Q: The target is a hydrogenase maturation protease from Ignicoccus.

Target sequence: MRRALVLGLGNRNLGDDAVGSCLAEALAARAPEGVEVKDGDDMGLGLLGFLEGYDLVIFVDASPDVEDVEAFLIEAEKAELEEAREMVQDSHKAGPVALAVLAKKSGLFQGKAYFVAFKPESLCFMCKPSEASLERALKAAELVNKLLQKEGFPQFDLEGLRLDLIRTCEKSSVEASWAV

Starting binder: REDSDEYSREERGFLMEVLERLGDNLERRPPEDEEEIEEILEIFAILFEDHPDLKEYVREILEKFKERRRRKR

This is the structural model for those sequences.
């Protein structure tokens, strides 16, 4: 049976950079058969192991380089390898392109990889994600479904996703119980 | 994702496993992709800036691979 992974990325402490991570959390309860969802947070290069064993991986992450929401196929050809090297040299961080290229070239992953990128509005420390970013995340979920369908996988039911997304993106870390 | 020491230790262990697989795969690959292999290893070296043992291991693989390229000229 073919397996797909939807991998949401982001830093829960940096405003709109949290949105890929909290979108993944909202989608996880809705995962159709053959599709798994993981919240990759900001683990970076440690995520290479998550890709092993899947035929399709769809990364969802914030990117300042897109105008709104866009989906890209990552081919892991010479051009993508050069792009990955340049981005890593500039940022010292492995984003979706570098992760996919490194996983493919290391033999960990032989399937298709897509990057669904959405533009952040604000990266304010300890701020909640902006309303604009939440709207873009909903559009990103629609693109994820189009890619799943294109590749022959079942789609998520997106009914009510907006409310679930608001909840996961605004979720408190811990609430103390002091009732005795 | 709660304990930073456990998280860092797990990441380190996994990354060492990835590098071991990469080293094994590179020894078995045809030589026509030697420049690609060097680029992959350079990417890992940059990403391992804060992990001196992983960075050193990548540089050891790179050195062995550059030596192989010299002997083929």
């Amino acid at each position: 049976m073919r397996r797909a992974l939807v991998l949401g990325l982001g830093n829960r402490n940096l405003g709109d950079d949290a949105v890929g991570s909290c979108l993944a959390e909202a989608l996880a309860a809705r995962a159709p058969e053959g599709v798994e969802v993981k919240d990759g947070d900001d683990m970076g290069l440690g995520l290479l192991g998550f890709l092993e064993g899947y035929d399709l991986v769809i990364f969802v992450d914030a990117s300042p380089d897109v105008e709104d929401v866009e989906a890209f196929l990552i081919e892991a050809e010479k051009a993508e390898l050069e792009e990955a090297r340049e981005m890593v040299q500039d940022s010292h961080k492995a984003g979706p392109v570098a992760l996919a290229v490194l996983a493919k070239k290391s033999g960990l992953f032989q399937g298709k990889a897509y990057f669904v990128a959405f533009k952040p509005e604000s990266l304010c420390f300890m701020c909640k994600p902006s309303e604009a970013s939440l709207e873009r995340a909903l559009k990103a979920a629609e693109l994820v479904n189009k890619l799943l369908q294109k590749e022959g996988f079942p789609q998520f039911d997106l009914e009510g996703l907006r409310l679930d997304l608001i909840r996961t993106c605004e979720k408190s870390s811990v609430e103390a119980s002091w009732a005795v | 994702r709660e304990d930073s020491d456990e998280y860092s230790r797990e990441e380190r262990g996994f990354l060492m496993e990835v590098l071991e697989r990469l080293g094994d795969n590179l020894e078995r690959r045809p030589p026509e992709d030697e420049e690609e292999i060097e680029e992959i290893l350079e990417i890992f070296a940059i990403l391992f800036e804060d992990h001196p043992d992983l960075k050193e291991y990548v540089r050891e693989i790179l050195e062995k691979f550059k030596e192989r390229r010299r002997r083929k000229r």

A: Every structure and change in binding discussed here is a computed prediction, unconfirmed by measurement.

Q: The first trial is I43->V. The binder's I43, in helix 2, rests against target A84, R85, V88 and L102. Does the replacement make the association less stable?

A: Yes, it is predicted to be less stable, and no reliable bound arrangement emerges. Valine is one carbon shorter and probably underfills this largely nonpolar patch.

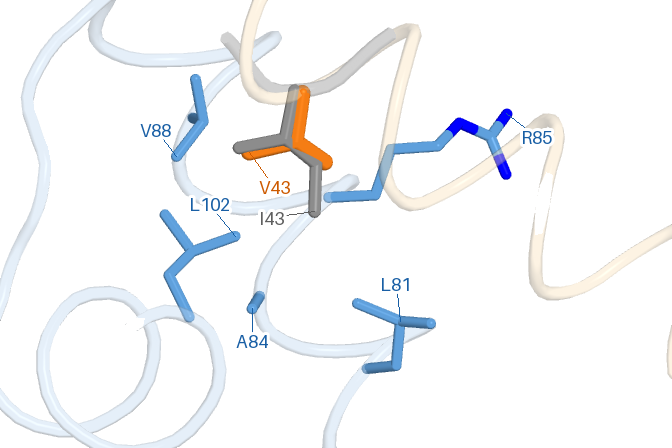
I43->V beside target L81, A84, R85, V88 and L102, with the old side chain gray, the new one orange and the target blue. Only one of the repeated predictions is pictured each time, with dashes for its possible hydrogen bonds; the text goes by what most predictions agree on, which may be fewer bonds.

Q: Take R1->Q/L47->K. The binder's R1 has no lasting target contact, while L47, in helix 2, meets target L45, V88, K93 and A94. Tell me plainly whether this helps or harms.

A: It harms predicted binding, and the binder's placement is uncertain. Putting a charge among nonpolar groups and near target K93 is the likelier cause, though the replacements are not separated.

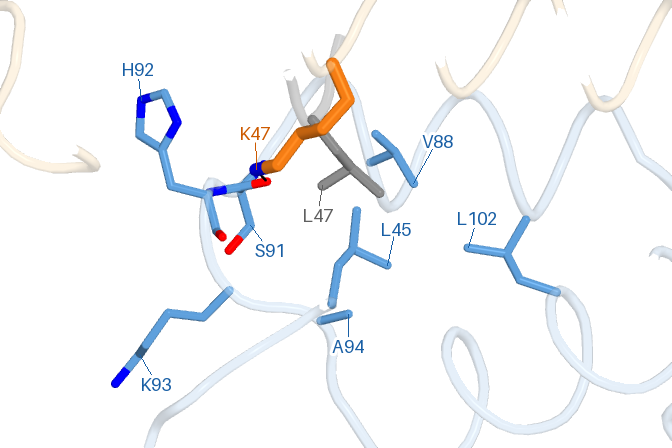
L47->K near target L45, V88, K93 and A94.

Q: In L22->R/I43->M, the binder changes a helix 1 leucine touching target S106, along with that same isoleucine. Is this variant worse than the parent, the best design so far?

A: Yes, far worse by prediction, with no trustworthy docking. Arginine adds bulk and charge, and methionine gives up isoleucine's branched shape; either could spoil the fit. The starting design remains the parent.

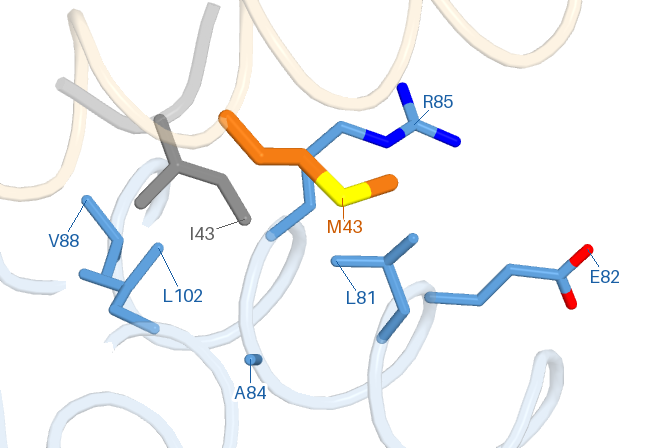
I43->M, overlaid on the parent's pose, near target L81, A84, R85, V88 and L102.

Q: What about F14->Y/L15->V in helix 1? F14 lies against target G46, L48 and G49, and L15 against target L45. Is the association less stable?

A: No, it is modelled as more stable, and this becomes the parent. Y14 touches target G49 and hydrogen-bonds to its backbone, while V15 keeps the L45 contact. Elsewhere, the salt bridge to target R85 passes from binder E39 to E42, and binder N25 gains a hydrogen bond to target G107's backbone. The helices may settle differently, but neither replacement can take sole credit.

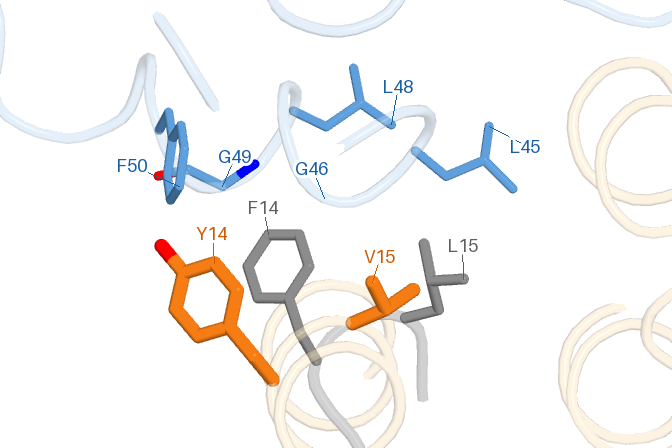
F14->Y/L15->V beside target L45, G46, L48, G49 and F50.

Q: The binder's L22 now touches target S106 and L108. Does L22->V help or harm?

A: It helps, according to the prediction, and is carried forward. V22 keeps both contacts, and binder F44 also reaches target S106. A smaller nonpolar side chain may let the binder sit more snugly here.

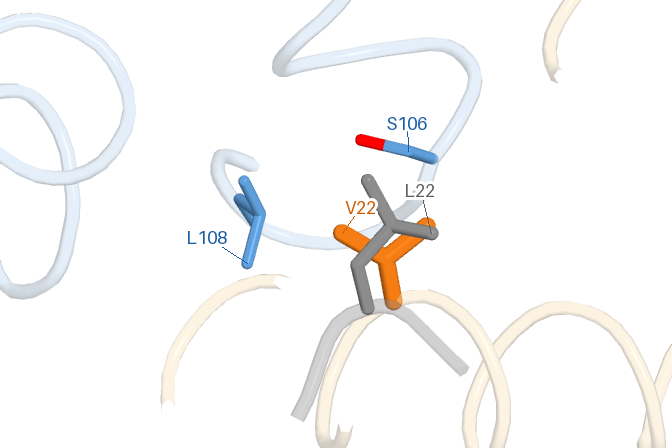
L22->V beside target S106 and L108.

Q: E36, in the binder's helix 2, leans on target L81 and K105, forming a salt bridge with the lysine. Is E36->Q worse than the parent?

A: No, the computed binding is comparable, so the parent stays. Q36 still touches L81 and hydrogen-bonds to K105. Binder R29 loses its bond to that lysine's backbone, while binder D33 gains a salt bridge with target K78. These exchanges may cancel out.

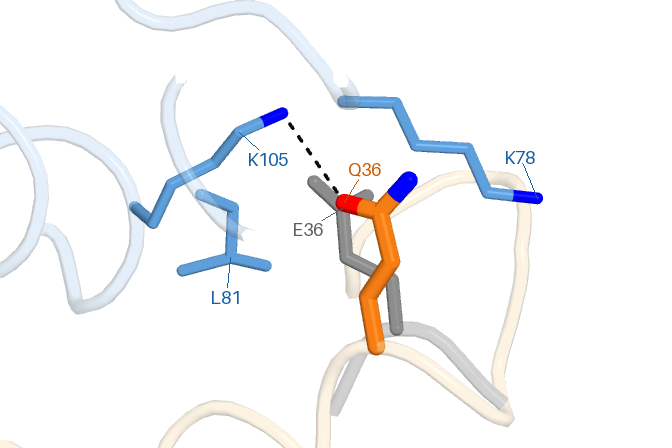
E36->Q near target K78, L81 and K105.

Q: In the current parent, Y14 rests on target G46. Does Y14->D destabilize the association?

A: No, predicted stability is about the same, and tyrosine is retained. D14 makes no persistent contact, suggesting that the ring contributes little in this parent.

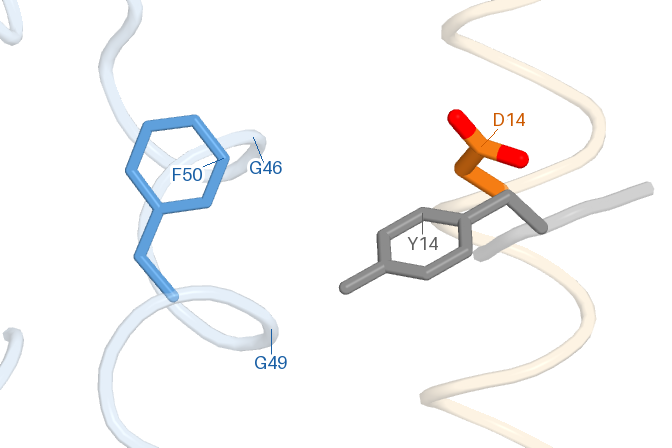
Y14->D near target G46, G49 and F50.

Q: The binder's E11, in helix 1, touches target L45 and hydrogen-bonds to its backbone. Does E11->M help or harm?

A: Neither, really, in the model. M11 only grazes target M43, L45 and G46. Methionine cannot replace that hydrogen bond, so the bond seems dispensable.

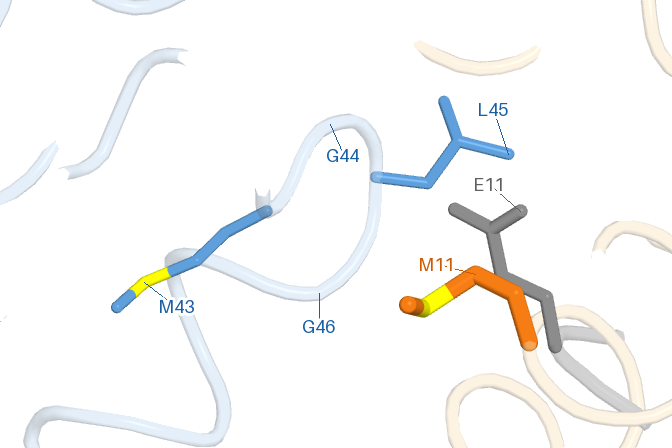
E11->M near target M43, G44, L45 and G46.

Q: Consider N25->H/R29->Y. N25, in helix 1, hydrogen-bonds to the backbone of target S106 and G107, and R29, in the following loop, to that of target K105. Is the variant worse than the parent?

A: Yes, it is expected to bind worse. H25 touches S106 and G107 without those bonds, Y29 has no regular partner, and binder Y14 leaves target G46. The rings probably serve this exposed backbone poorly, though their separate effects are unknown.

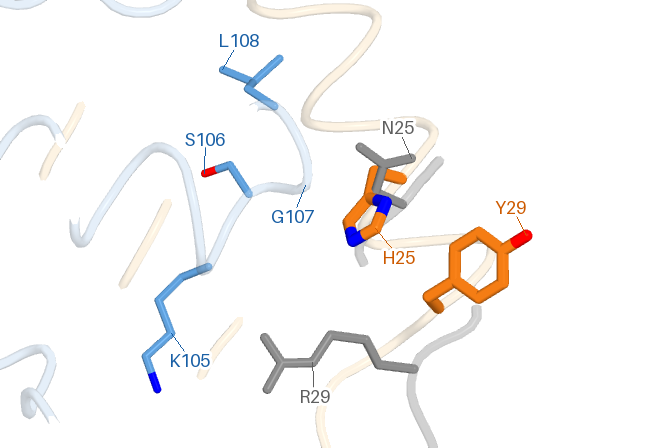
N25->H/R29->Y beside target K105, S106, G107 and L108.

Q: The binder's A45 sits in helix 2 with no sustained target contact. Does A45->V make the association less stable?

A: No, the predicted association is more stable, making this the new parent. V45 makes no sustained contact either, so the contacts do not explain the gain.

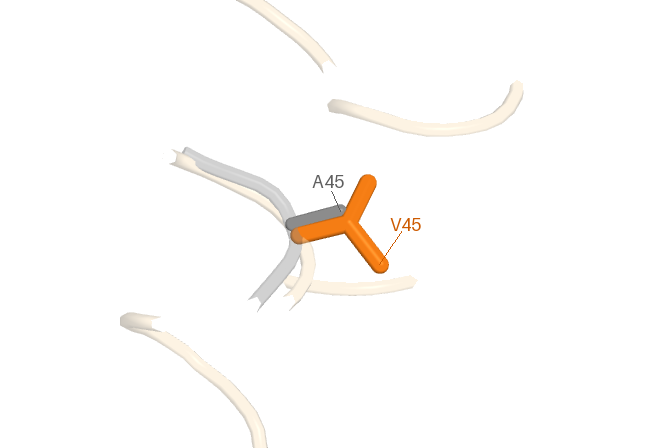
A45->V, with no target residue close enough to draw.

Q: The binder's L47 now lies against target V88 and K93. Tell me plainly whether L47->N helps or harms.

A: It harms modelled binding. N47 touches target L45 and V88 but loses K93. Binder Y14 trades target G46 for a hydrogen bond to target F50's backbone, while binder V18 and R29 lose their links to target L108 and K105, respectively. An amide probably suits this greasy surface poorly, consistent with the earlier variant carrying lysine here.

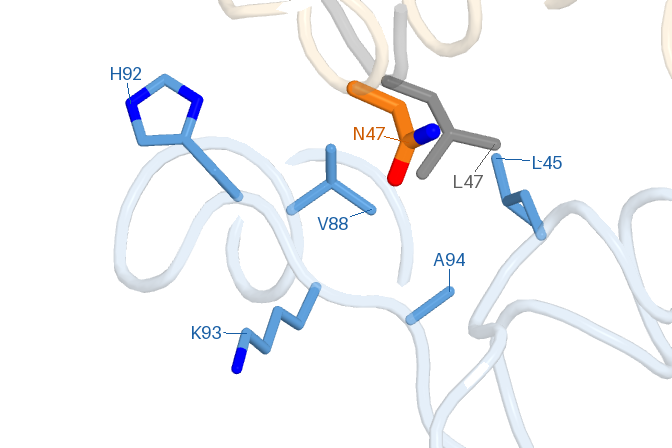
L47->N near target L45, V88, H92, K93 and A94.

Q: In H51->I/I61->L, the binder's loop residue H51 touches target L45, and I61, in helix 3, has no stable target contact. Is this worse than the parent?

A: No, the two are predicted to be comparable, and the parent is kept. I51 merely brushes L45, and L61 gains no partner. The added nonpolar surface at 51 apparently finds little to cover.

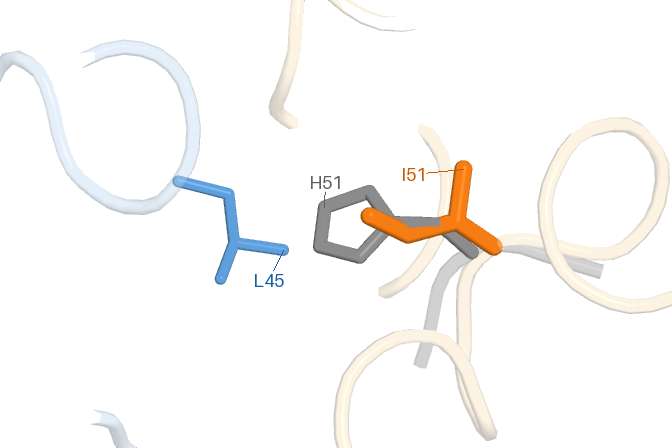
H51->I beside target L45.

Q: I40, in the binder's helix 2, sits against target L81 and K105. Does I40->M destabilize the association?

A: Yes, the calculation makes it less stable. M40 keeps K105 and reaches target L102 and S106 but leaves L81. Binder E36 fits less closely against K105, and binder E49 parts from target H92. Compact, branched isoleucine seems to fit better than a longer, flexible chain.

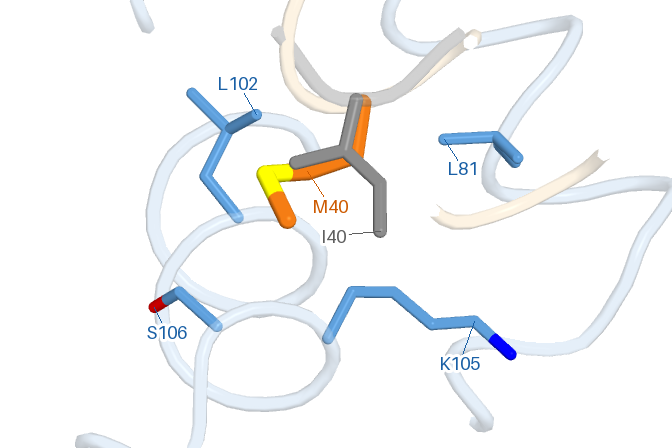
I40->M among target L81, L102, K105 and S106.

Q: Take R21->Y/E39->I. R21, in helix 1, forms a salt bridge with target E52. E39, in helix 2, touches target L81 and lies near the like-charged E82. Help or harm?

A: It harms predicted binding greatly. Y21 touches target L108 but has no salt bridge, and I39 meets target L81 and R85. Binder N25 also loses its hydrogen bond to target G107. Losing the E52 bridge may outweigh any relief of repulsion, but the pair leaves the cause unresolved.

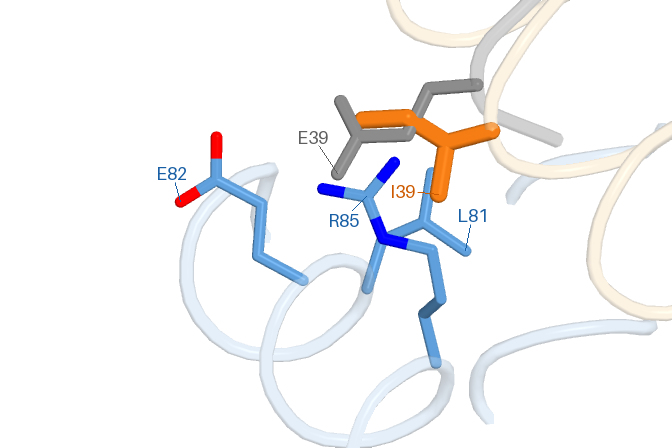
E39->I beside target L81, E82 and R85.

Q: L26, in the binder's helix 1, only skims target K105 and S106. Is L26->F worse than the parent?

A: No, they are comparable in the prediction, so leucine stays. F26 settles against S106, while binder E36 loses touch with target L81, possibly offsetting any gain.

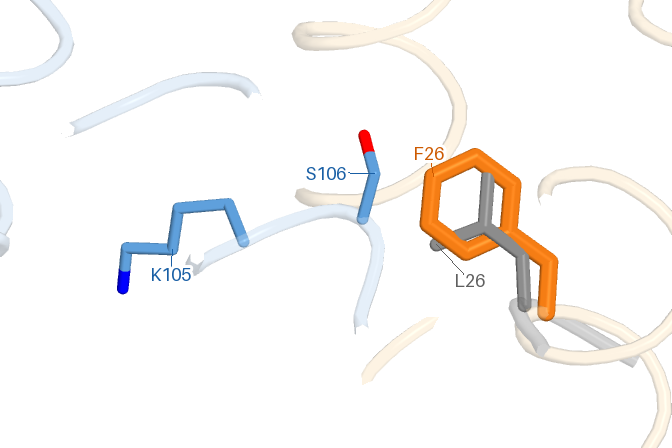
L26->F beside target K105 and S106.

Q: In this parent, the binder's E11 no longer has a consistent target contact. Does E11->Q make the association less stable?

A: No, computed stability is about the same, and the replacement is not kept. Q11 hydrogen-bonds to the backbone of target M43, but a bond at this edge probably gains little over bonding to water.

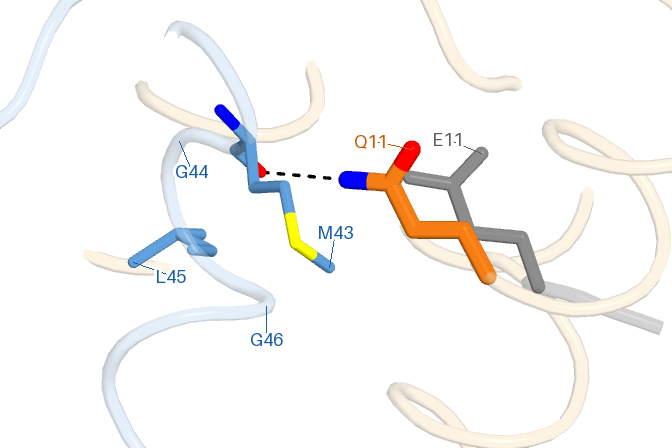
E11->Q near target M43, G44, L45 and G46.

Q: Which design is best overall?

A: The one carrying F14->Y/L15->V/L22->V/A45->V. It is predicted to bind far better than the start, with a confidently modelled interface.

Final binder: REDSDEYSREERGYVMEVLERVGDNLERRPPEDEEEIEEILEIFVILFEDHPDLKEYVREILEKFKERRRRKR

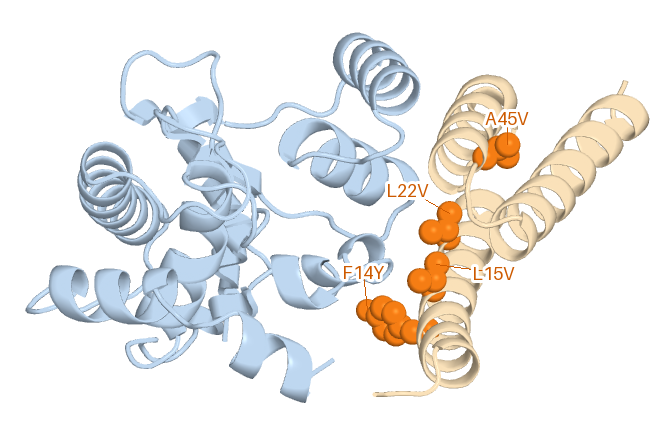
The final complex, with the target pale blue, the binder pale orange and the side chains that differ from the start as orange spheres.

Q: What does this target want from a binder?

A: The predictions favor well-fitted nonpolar side chains along binder helix 2: isoleucine at 40 against target L81 and K105, isoleucine at 43 against target L81, R85, V88 and L102, and leucine at 47 against target V88 and K93. Binder V18, F44 and I46 add nonpolar contacts, though none is varied. Valine is favored at 22, facing target S106 and L108, and at 45 for unexplained reasons. Y14 and V15 are favored as a pair.

Around that core, the predictions support keeping binder R21 opposite target E52, and binder N25 and R29 as hydrogen-bond donors to the target's K105–G107 backbone, although this evidence comes from paired replacements. Binder positions 11, 14, 26, 36 and 51 tolerate the alternatives tried. The predictions argue against shortening 43, putting methionine at 40, making 47 polar, or swapping those polar anchors for aromatic rings.